# Reading a nanobody interface on an ArsR-type protein

The surface our nanobody covers is a patch of helices and adjoining loops, where polar and charged side chains surround some exposed hydrophobic ones. It belongs to an HTH arsR-type domain-containing protein from Candidatus Lokiarchaeota archaeon. Every structure and binding effect here comes from computation, with nothing measured at the bench.

The target sequence: MSETKRILIEFLKVLADQTRLDILQMLQNKRRPSSEIQKALDKSQSTISQHLKSLNSLNLITYDRINNIKYYRISNDEIFKLLIDIKSFIANISKEKFKDRRNEDILDTLF

The starting nanobody: QVQLQESGGGLVQPGGSLRLSCAASGTERPIFYMGWYRQAPGKERELVASILKDGDAKYAESVEGRFTISRDNVKNTLYLQMNSLKPEDTAMYYCRDEINKSWGQGTQVTVSS

Predicted starting complex, target first:
Amino acid sequence: MSETKRILIEFLKVLADQTRLDILQMLQNKRRPSSEIQKALDKSQSTISQHLKSLNSLNLITYDRINNIKYYRISNDEIFKLLIDIKSFIANISKEKFKDRRNEDILDTLF
Amino acid sequence: QVQLQESGGGLVQPGGSLRLSCAASGTERPIFYMGWYRQAPGKERELVASILKDGDAKYAESVEGRFTISRDNVKNTLYLQMNSLKPEDTAMYYCRDEINKSWGQGTQVTVSS
Repeated sequence: MSETKRILIEFLKVLADQTRLDILQMLQNKRRPSSEIQKALDKSQSTISQHLKSLNSLNLITYDRINNIKYYRISNDEIFKLLIDIKSFIANISKEKFKDRRNEDILDTLF
Repeated sequence: QVQLQESGGGLVQPGGSLRLSCAASGTERPIFYMGWYRQAPGKERELVASILKDGDAKYAESVEGRFTISRDNVKNTLYLQMNSLKPEDTAMYYCRDEINKSWGQGTQVTVSS
């Protein structure tokens, strides 16, 4: 398997998780400590820590230290453009199959 | 938590214009993807226009050419310029953070002679 294909597969695997997508959504507007993410998503510290490590390993998120607390943030918000484009592609496939779908479905899904 | 507040609605005659604003607060960075929706009495809420942080915009067919969505990323404010208004544009207008799926409270637009 080529190095490029291996990297692509690992990237897709990191994005293929509801909790990791929810974390990205939470970090869109402001940075947040792990404790806030744990409370909002109702997940254990160990679970959130593993997800944050996975996202960080691809440089999708990073953190600032403020008063010795890590505040996580989006590294490059172009990840949202990518996710929106994937959503649009999926919606186009669905429109081809189901002609009565509304344009609202295209803009209301993902996340 | 992000809070969204619409303003600029009102009563206007057919052919008139209005400019809606949506102020976002509780955010440290521009909201990446925002939209305007509207809901007429007895109808479902429908998308009017949407805009990415870079200004890339899309419109519903019913408003294309008449409405312009725009944003000010410094003020964290979303705008909808509505020209050539028709009675069928009468609705409650809502702004939305499309990433976090949060809504404003709405502003009423009434187009009547």

Residues are numbered sequentially along each chain, without an antibody numbering scheme. We compare each mutant with the parent sequence, meaning the best design so far.

## 1. Lys53Arg

Lys53Arg, in CDR2, is predicted to be harmful. Lysine and arginine both form a salt bridge with the target's Asp77, but the binder's Arg29 stops packing on target Gln28. Perhaps the bulkier group disturbs the neighboring loop.

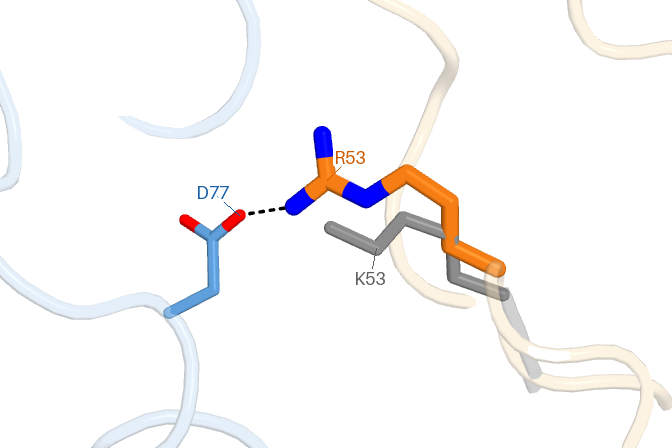
Lys53Arg beside target Asp77, with the old side chain gray, the new one orange and target residues blue. These views use one predicted model apiece and draw its polar contacts as dashes; the description keeps to bonds found in a majority of the models.

## 2. Arg96Lys

In CDR3, Arg96Lys is predicted to be neutral. Arginine only grazes the target's Asp108 and lysine finds no lasting partner, so little seems to be at stake. We keep arginine.

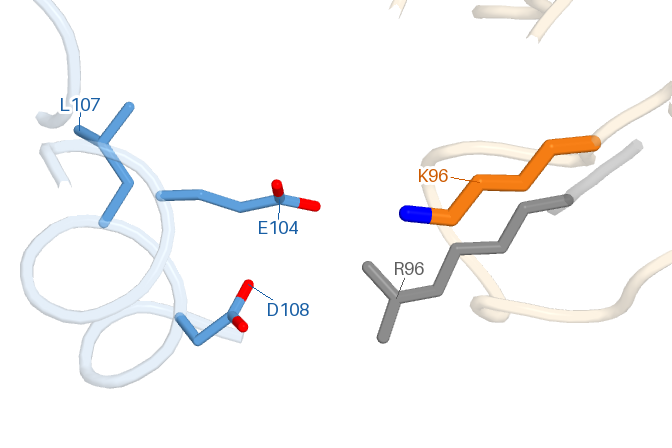
Arg96Lys with target Glu104, Leu107 and Asp108.

## 3. Ile99Thr

With Ile99Thr, also in CDR3, predicted affinity decreases sharply. Isoleucine packs against the target's Gln25, Gln28, Phe80 and Phe111, while its backbone hydrogen-bonds to Gln25. The mutant yields no reliable bound structure, but a smaller, polar side chain would plausibly serve those aromatic rings poorly.

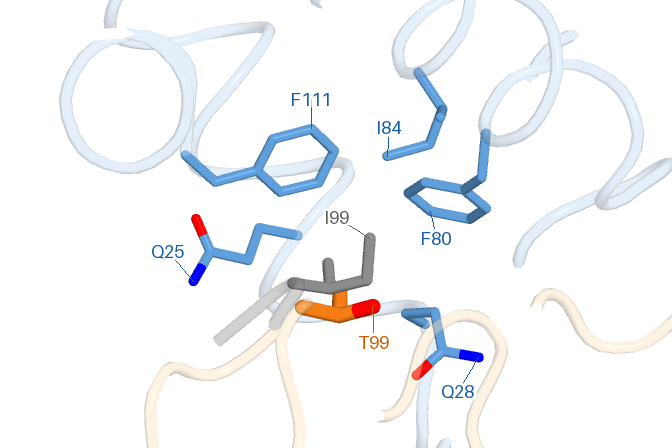
Ile99Thr among target Gln25, Gln28, Phe80, Ile84 and Phe111.

## 4. Glu28Asp

Glu28Asp, in CDR1, comes out ahead in the prediction. Like glutamate, aspartate hydrogen-bonds to the backbone of target Asn29 and Arg31, packs on Lys30 and forms a salt bridge with Arg31. It also packs against Arg31. Nearby, the binder's Arg29 gains a hydrogen bond to the target backbone at Ile74, while Thr27 loses one at Asn29.

The shorter acid may sit more snugly against this basic loop. It joins the parent sequence.

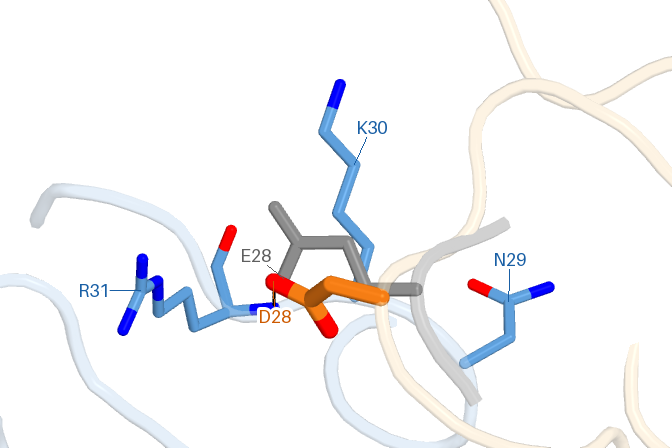
Glu28Asp against target Asn29, Lys30 and Arg31.

## 5. Phe32Tyr

Predicted affinity increases with Phe32Tyr, further along CDR1. The ring still lies against the target's Gln28, Asp77, Phe80, Lys81 and Ile84. The residue adds a hydrogen bond to Glu78 and a backbone hydrogen bond to Gln28, and the binder's Lys53 now packs on Asp77.

A hydroxyl probably suits the charged rim of this hydrophobic patch. We carry tyrosine forward.

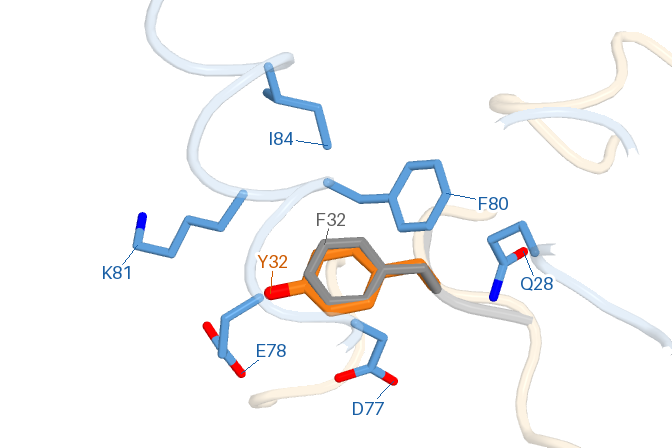
Phe32Tyr with target Gln28, Asp77, Glu78, Phe80, Lys81 and Ile84.

## 6. Asn100Gln

Asn100Gln, in CDR3, is predicted to be strongly deleterious. Either amide hydrogen-bonds to the backbone of target Gln25, so the visible changes lie elsewhere. Target Gln28 gains a hydrogen bond from the binder's Asp97 but loses one from Pro30's backbone, and Lys53 no longer packs on Asp77. The extra methylene may shift the loops, though these contacts hardly explain so large an effect.

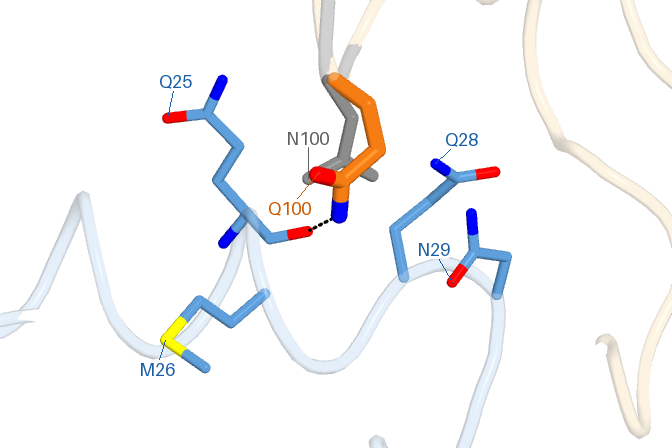
Asn100Gln near target Gln25, Met26, Gln28 and Asn29.

## 7. Ile99Pro

Ile99Pro falls far behind in the prediction. Isoleucine's packing on target Gln25, Gln28 and Phe80 gives way to a complex that cannot be modelled with confidence. Proline restricts the backbone and lacks an amide hydrogen, so it could compromise both the fit and the backbone hydrogen bond to Gln25.

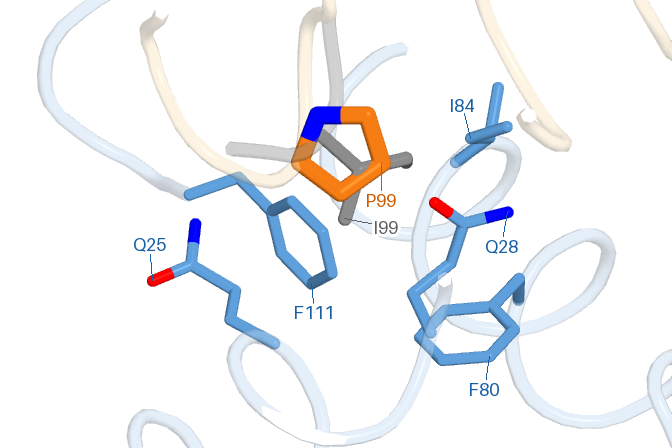
Ile99Pro with target Gln25, Gln28, Phe80, Ile84 and Phe111.

## 8. Leu52Gln

Back in CDR2, Leu52Gln is predicted to be harmless. Leucine brushes the target's Ile84, and glutamine packs against it. The binder's Arg96 gains a salt bridge to Asp108, while Tyr32 loses its bond to Glu78. These changes may cancel, or simply matter little. Leucine stays.

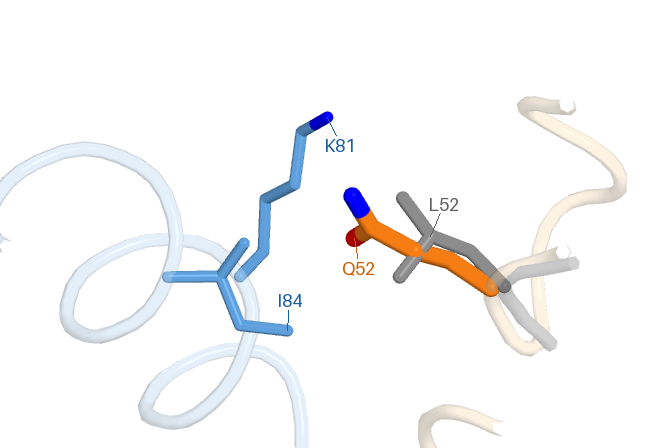
Leu52Gln beside target Lys81 and Ile84.

## 9. Lys101Asn

Predicted affinity is essentially unchanged by Lys101Asn, in CDR3. Lysine packs on the target's terminal Phe111 and hydrogen-bonds to its backbone, whereas asparagine holds no steady contact. Apparently a visible contact can contribute very little. The parent sequence stands.

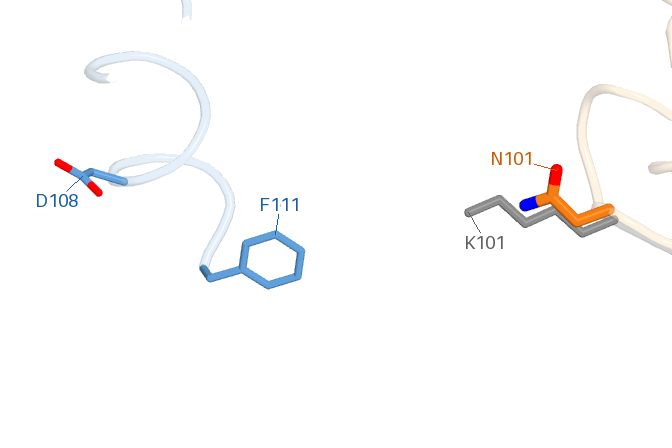
Lys101Asn near target Asp108 and Phe111.

## 10. Ile99Leu

Ile99Leu is predicted to be very harmful. Leucine keeps the backbone bond to target Gln25 and the packing on Gln28 and Phe80, but trades packing on Gln25 for Ile84 and Phe111. The binder's Pro30 and Tyr32 lose their hydrogen bonds to Gln28 and Glu78, respectively, although Arg29 escapes the like charge of target Arg73.

Since even an isomer fares badly, as threonine and proline do, we infer that this site needs isoleucine's shape as well as its hydrophobicity.

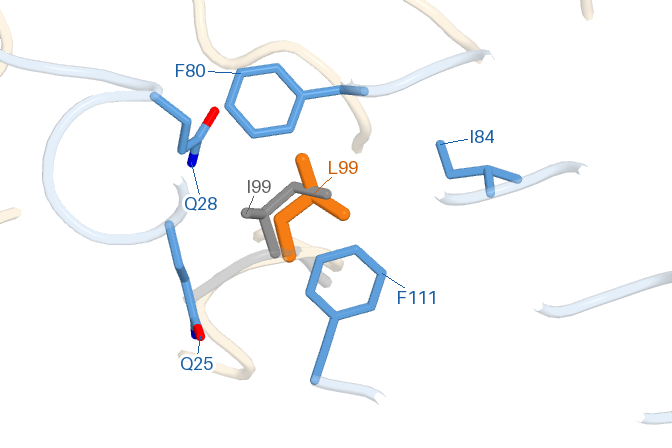
Ile99Leu amid target Gln25, Gln28, Phe80, Ile84 and Phe111.

## 11. Tyr32Trp

For Tyr32Trp, predicted affinity decreases steeply. Tryptophan packs on the same target residues as tyrosine, but hydrogen-bonds to Asp77's backbone in place of Glu78. Phenylalanine also lacks the Glu78 bond, so that loss seems an incomplete explanation. The larger indole may fit awkwardly.

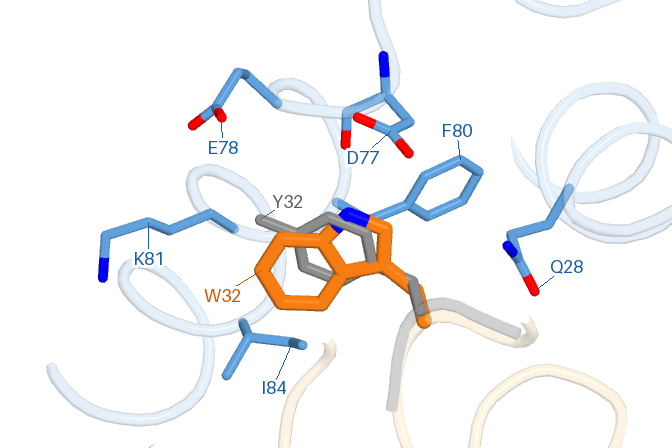
Tyr32Trp against target Gln28, Asp77, Glu78, Phe80, Lys81 and Ile84.

## 12. Asp28Trp

Asp28Trp comes out far behind in the prediction. Tryptophan retains the backbone pairing with target Asn29 and lies against Arg31 and Arg73. However, it gives up the salt bridge and hydrogen bond to Arg31, along with the packing on Lys30. Target Gln28 also exchanges contacts with the binder's Pro30 and Tyr32 for bonds to Asp97 and Asn100. Together with glutamate's showing, this suggests that the loop prefers a compact acid.

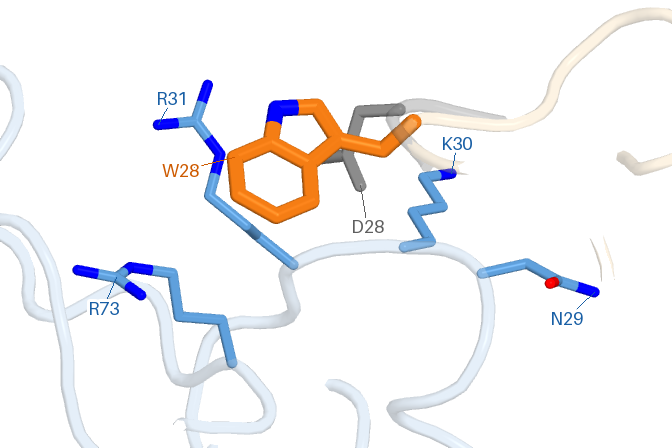
Asp28Trp with target Asn29, Lys30, Arg31 and Arg73.

## 13. Arg29Glu

The CDR1 charge reversal Arg29Glu is predicted to be severely deleterious. Arginine packs on target Gln28 and Asn29, close to the like-charged Arg73. Glutamate keeps the Asn29 packing and adds a backbone bond there, but leaves Gln28 and forms no salt bridge with Arg73.

The binder's Pro30, Tyr32 and Lys53 also lose contacts, while Asp97 and Asn100 bond to Gln28. Arginine's long side chain may help seat the loop, outweighing any repulsion.

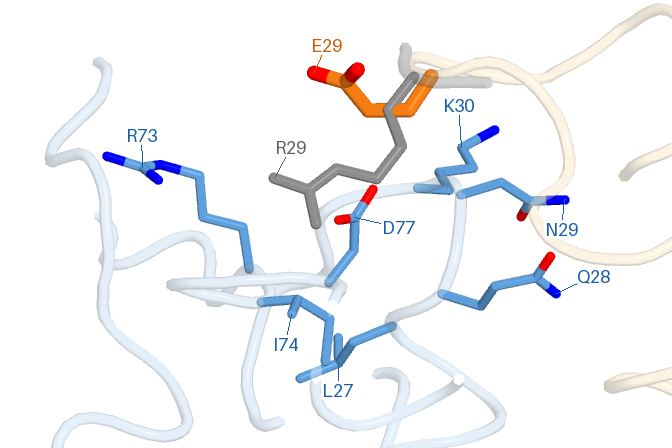
Arg29Glu near target Gln28, Asn29, Arg73 and Asp77.

## 14. Glu98Leu

Glu98Leu, in CDR3, is predicted to be beneficial. Glutamate has no stable partner, whereas leucine packs on the target's Thr109 and makes a backbone-to-backbone hydrogen bond with Leu110. The binder's Tyr33 hydrogen-bonds to the backbone of target Asp108, and framework Tyr37 both bonds to and packs on that residue. Tyr32's bond to Glu78 disappears, so it seems dispensable.

A hydrophobic side chain probably helps the target's C-terminal tail settle against the nanobody. Leucine enters the parent sequence.

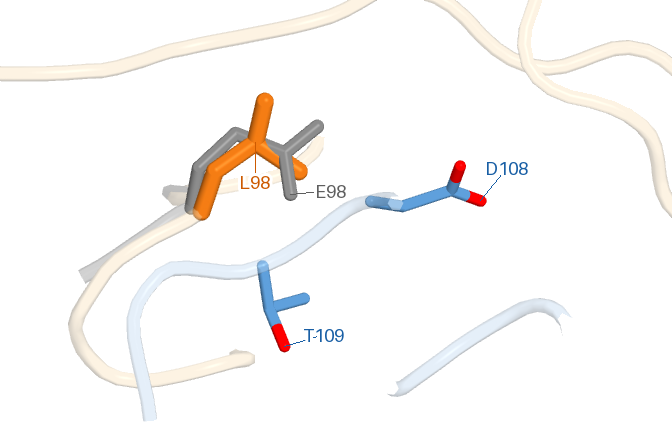
Glu98Leu beside target Asp108 and Thr109.

## 15. Gly26Met

Gly26Met, in CDR1, finishes about level in the prediction. Both residues only skim the target's Lys30, so the added side chain seems to have little to grip. Glycine remains.

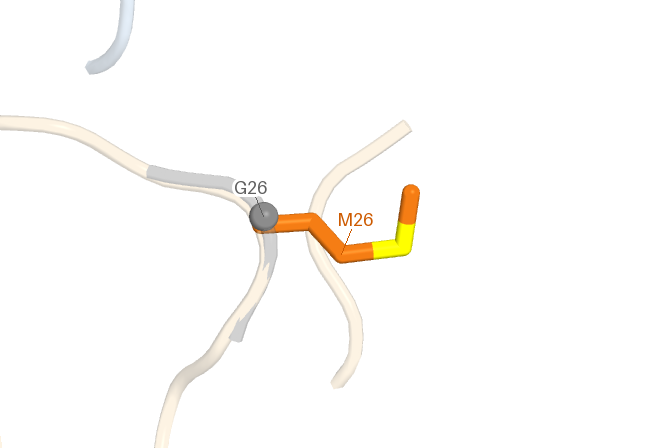
Gly26Met, with no target residue close enough to be drawn.

## 16. Leu98Asn

Predicted affinity decreases with Leu98Asn. The packing on target Thr109 and the backbone bond to Leu110 give way to glancing contact with Leu110 and Phe111. The binder's Arg96 loses its salt bridge to Asp105, Lys101 shifts its packing from Thr109 to Phe111, and Val2 picks up Asn29.

Asparagine is uncharged and near leucine's size, so leucine's advantage over glutamate likely involves hydrophobic packing beyond mere removal of charge.

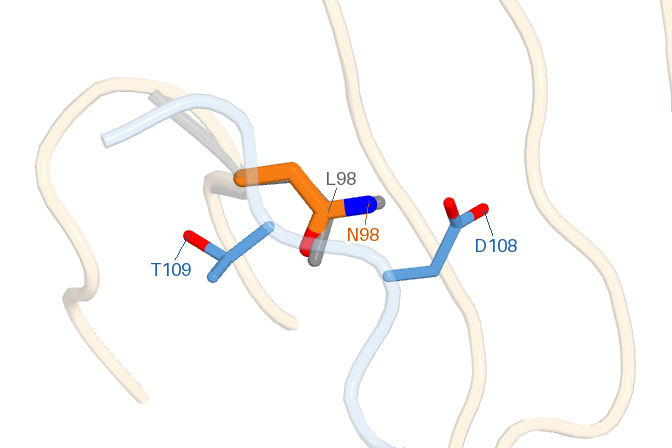
Leu98Asn with target Asp108 and Thr109.

## What this target wants

The best design is Glu28Asp + Phe32Tyr + Glu98Leu. It comes out far ahead of the start in the prediction, with a confidently modelled interface.

Its sequence: QVQLQESGGGLVQPGGSLRLSCAASGTDRPIYYMGWYRQAPGKERELVASILKDGDAKYAESVEGRFTISRDNVKNTLYLQMNSLKPEDTAMYYCRDLINKSWGQGTQVTVSS

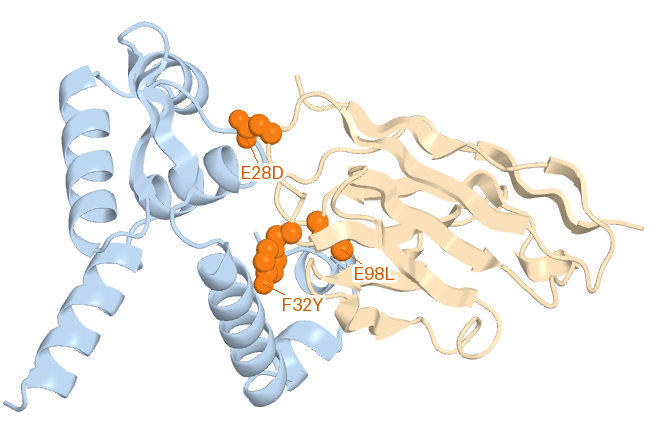
The final complex, with the target pale blue, the binder pale orange and the side chains that differ from the start as orange spheres.

In CDR1, the predictions favor a short acid at position 28, facing the target's Lys30 and Arg31, and arginine at 29, lying along Gln28 and Asn29. At 32 they favor tyrosine, covering target Phe80 and Ile84 and their polar rim. In CDR2, lysine at 53 is the preferred partner for target Asp77.

In CDR3, they favor hydrophobic leucine at 98 against the target's tail, isoleucine at 99 against Phe80, and the short amide of asparagine at 100 beside Gln25. Binder positions 26, 52, 96 and 101 tolerate the swaps tried, without predicted gain.

The predictions argue against tryptophan at 28 or 32, an acid at 29, polar side chains at 98, and longer or reshaped ones at 99 and 100. On this surface, even a conservative swap can carry a large predicted cost.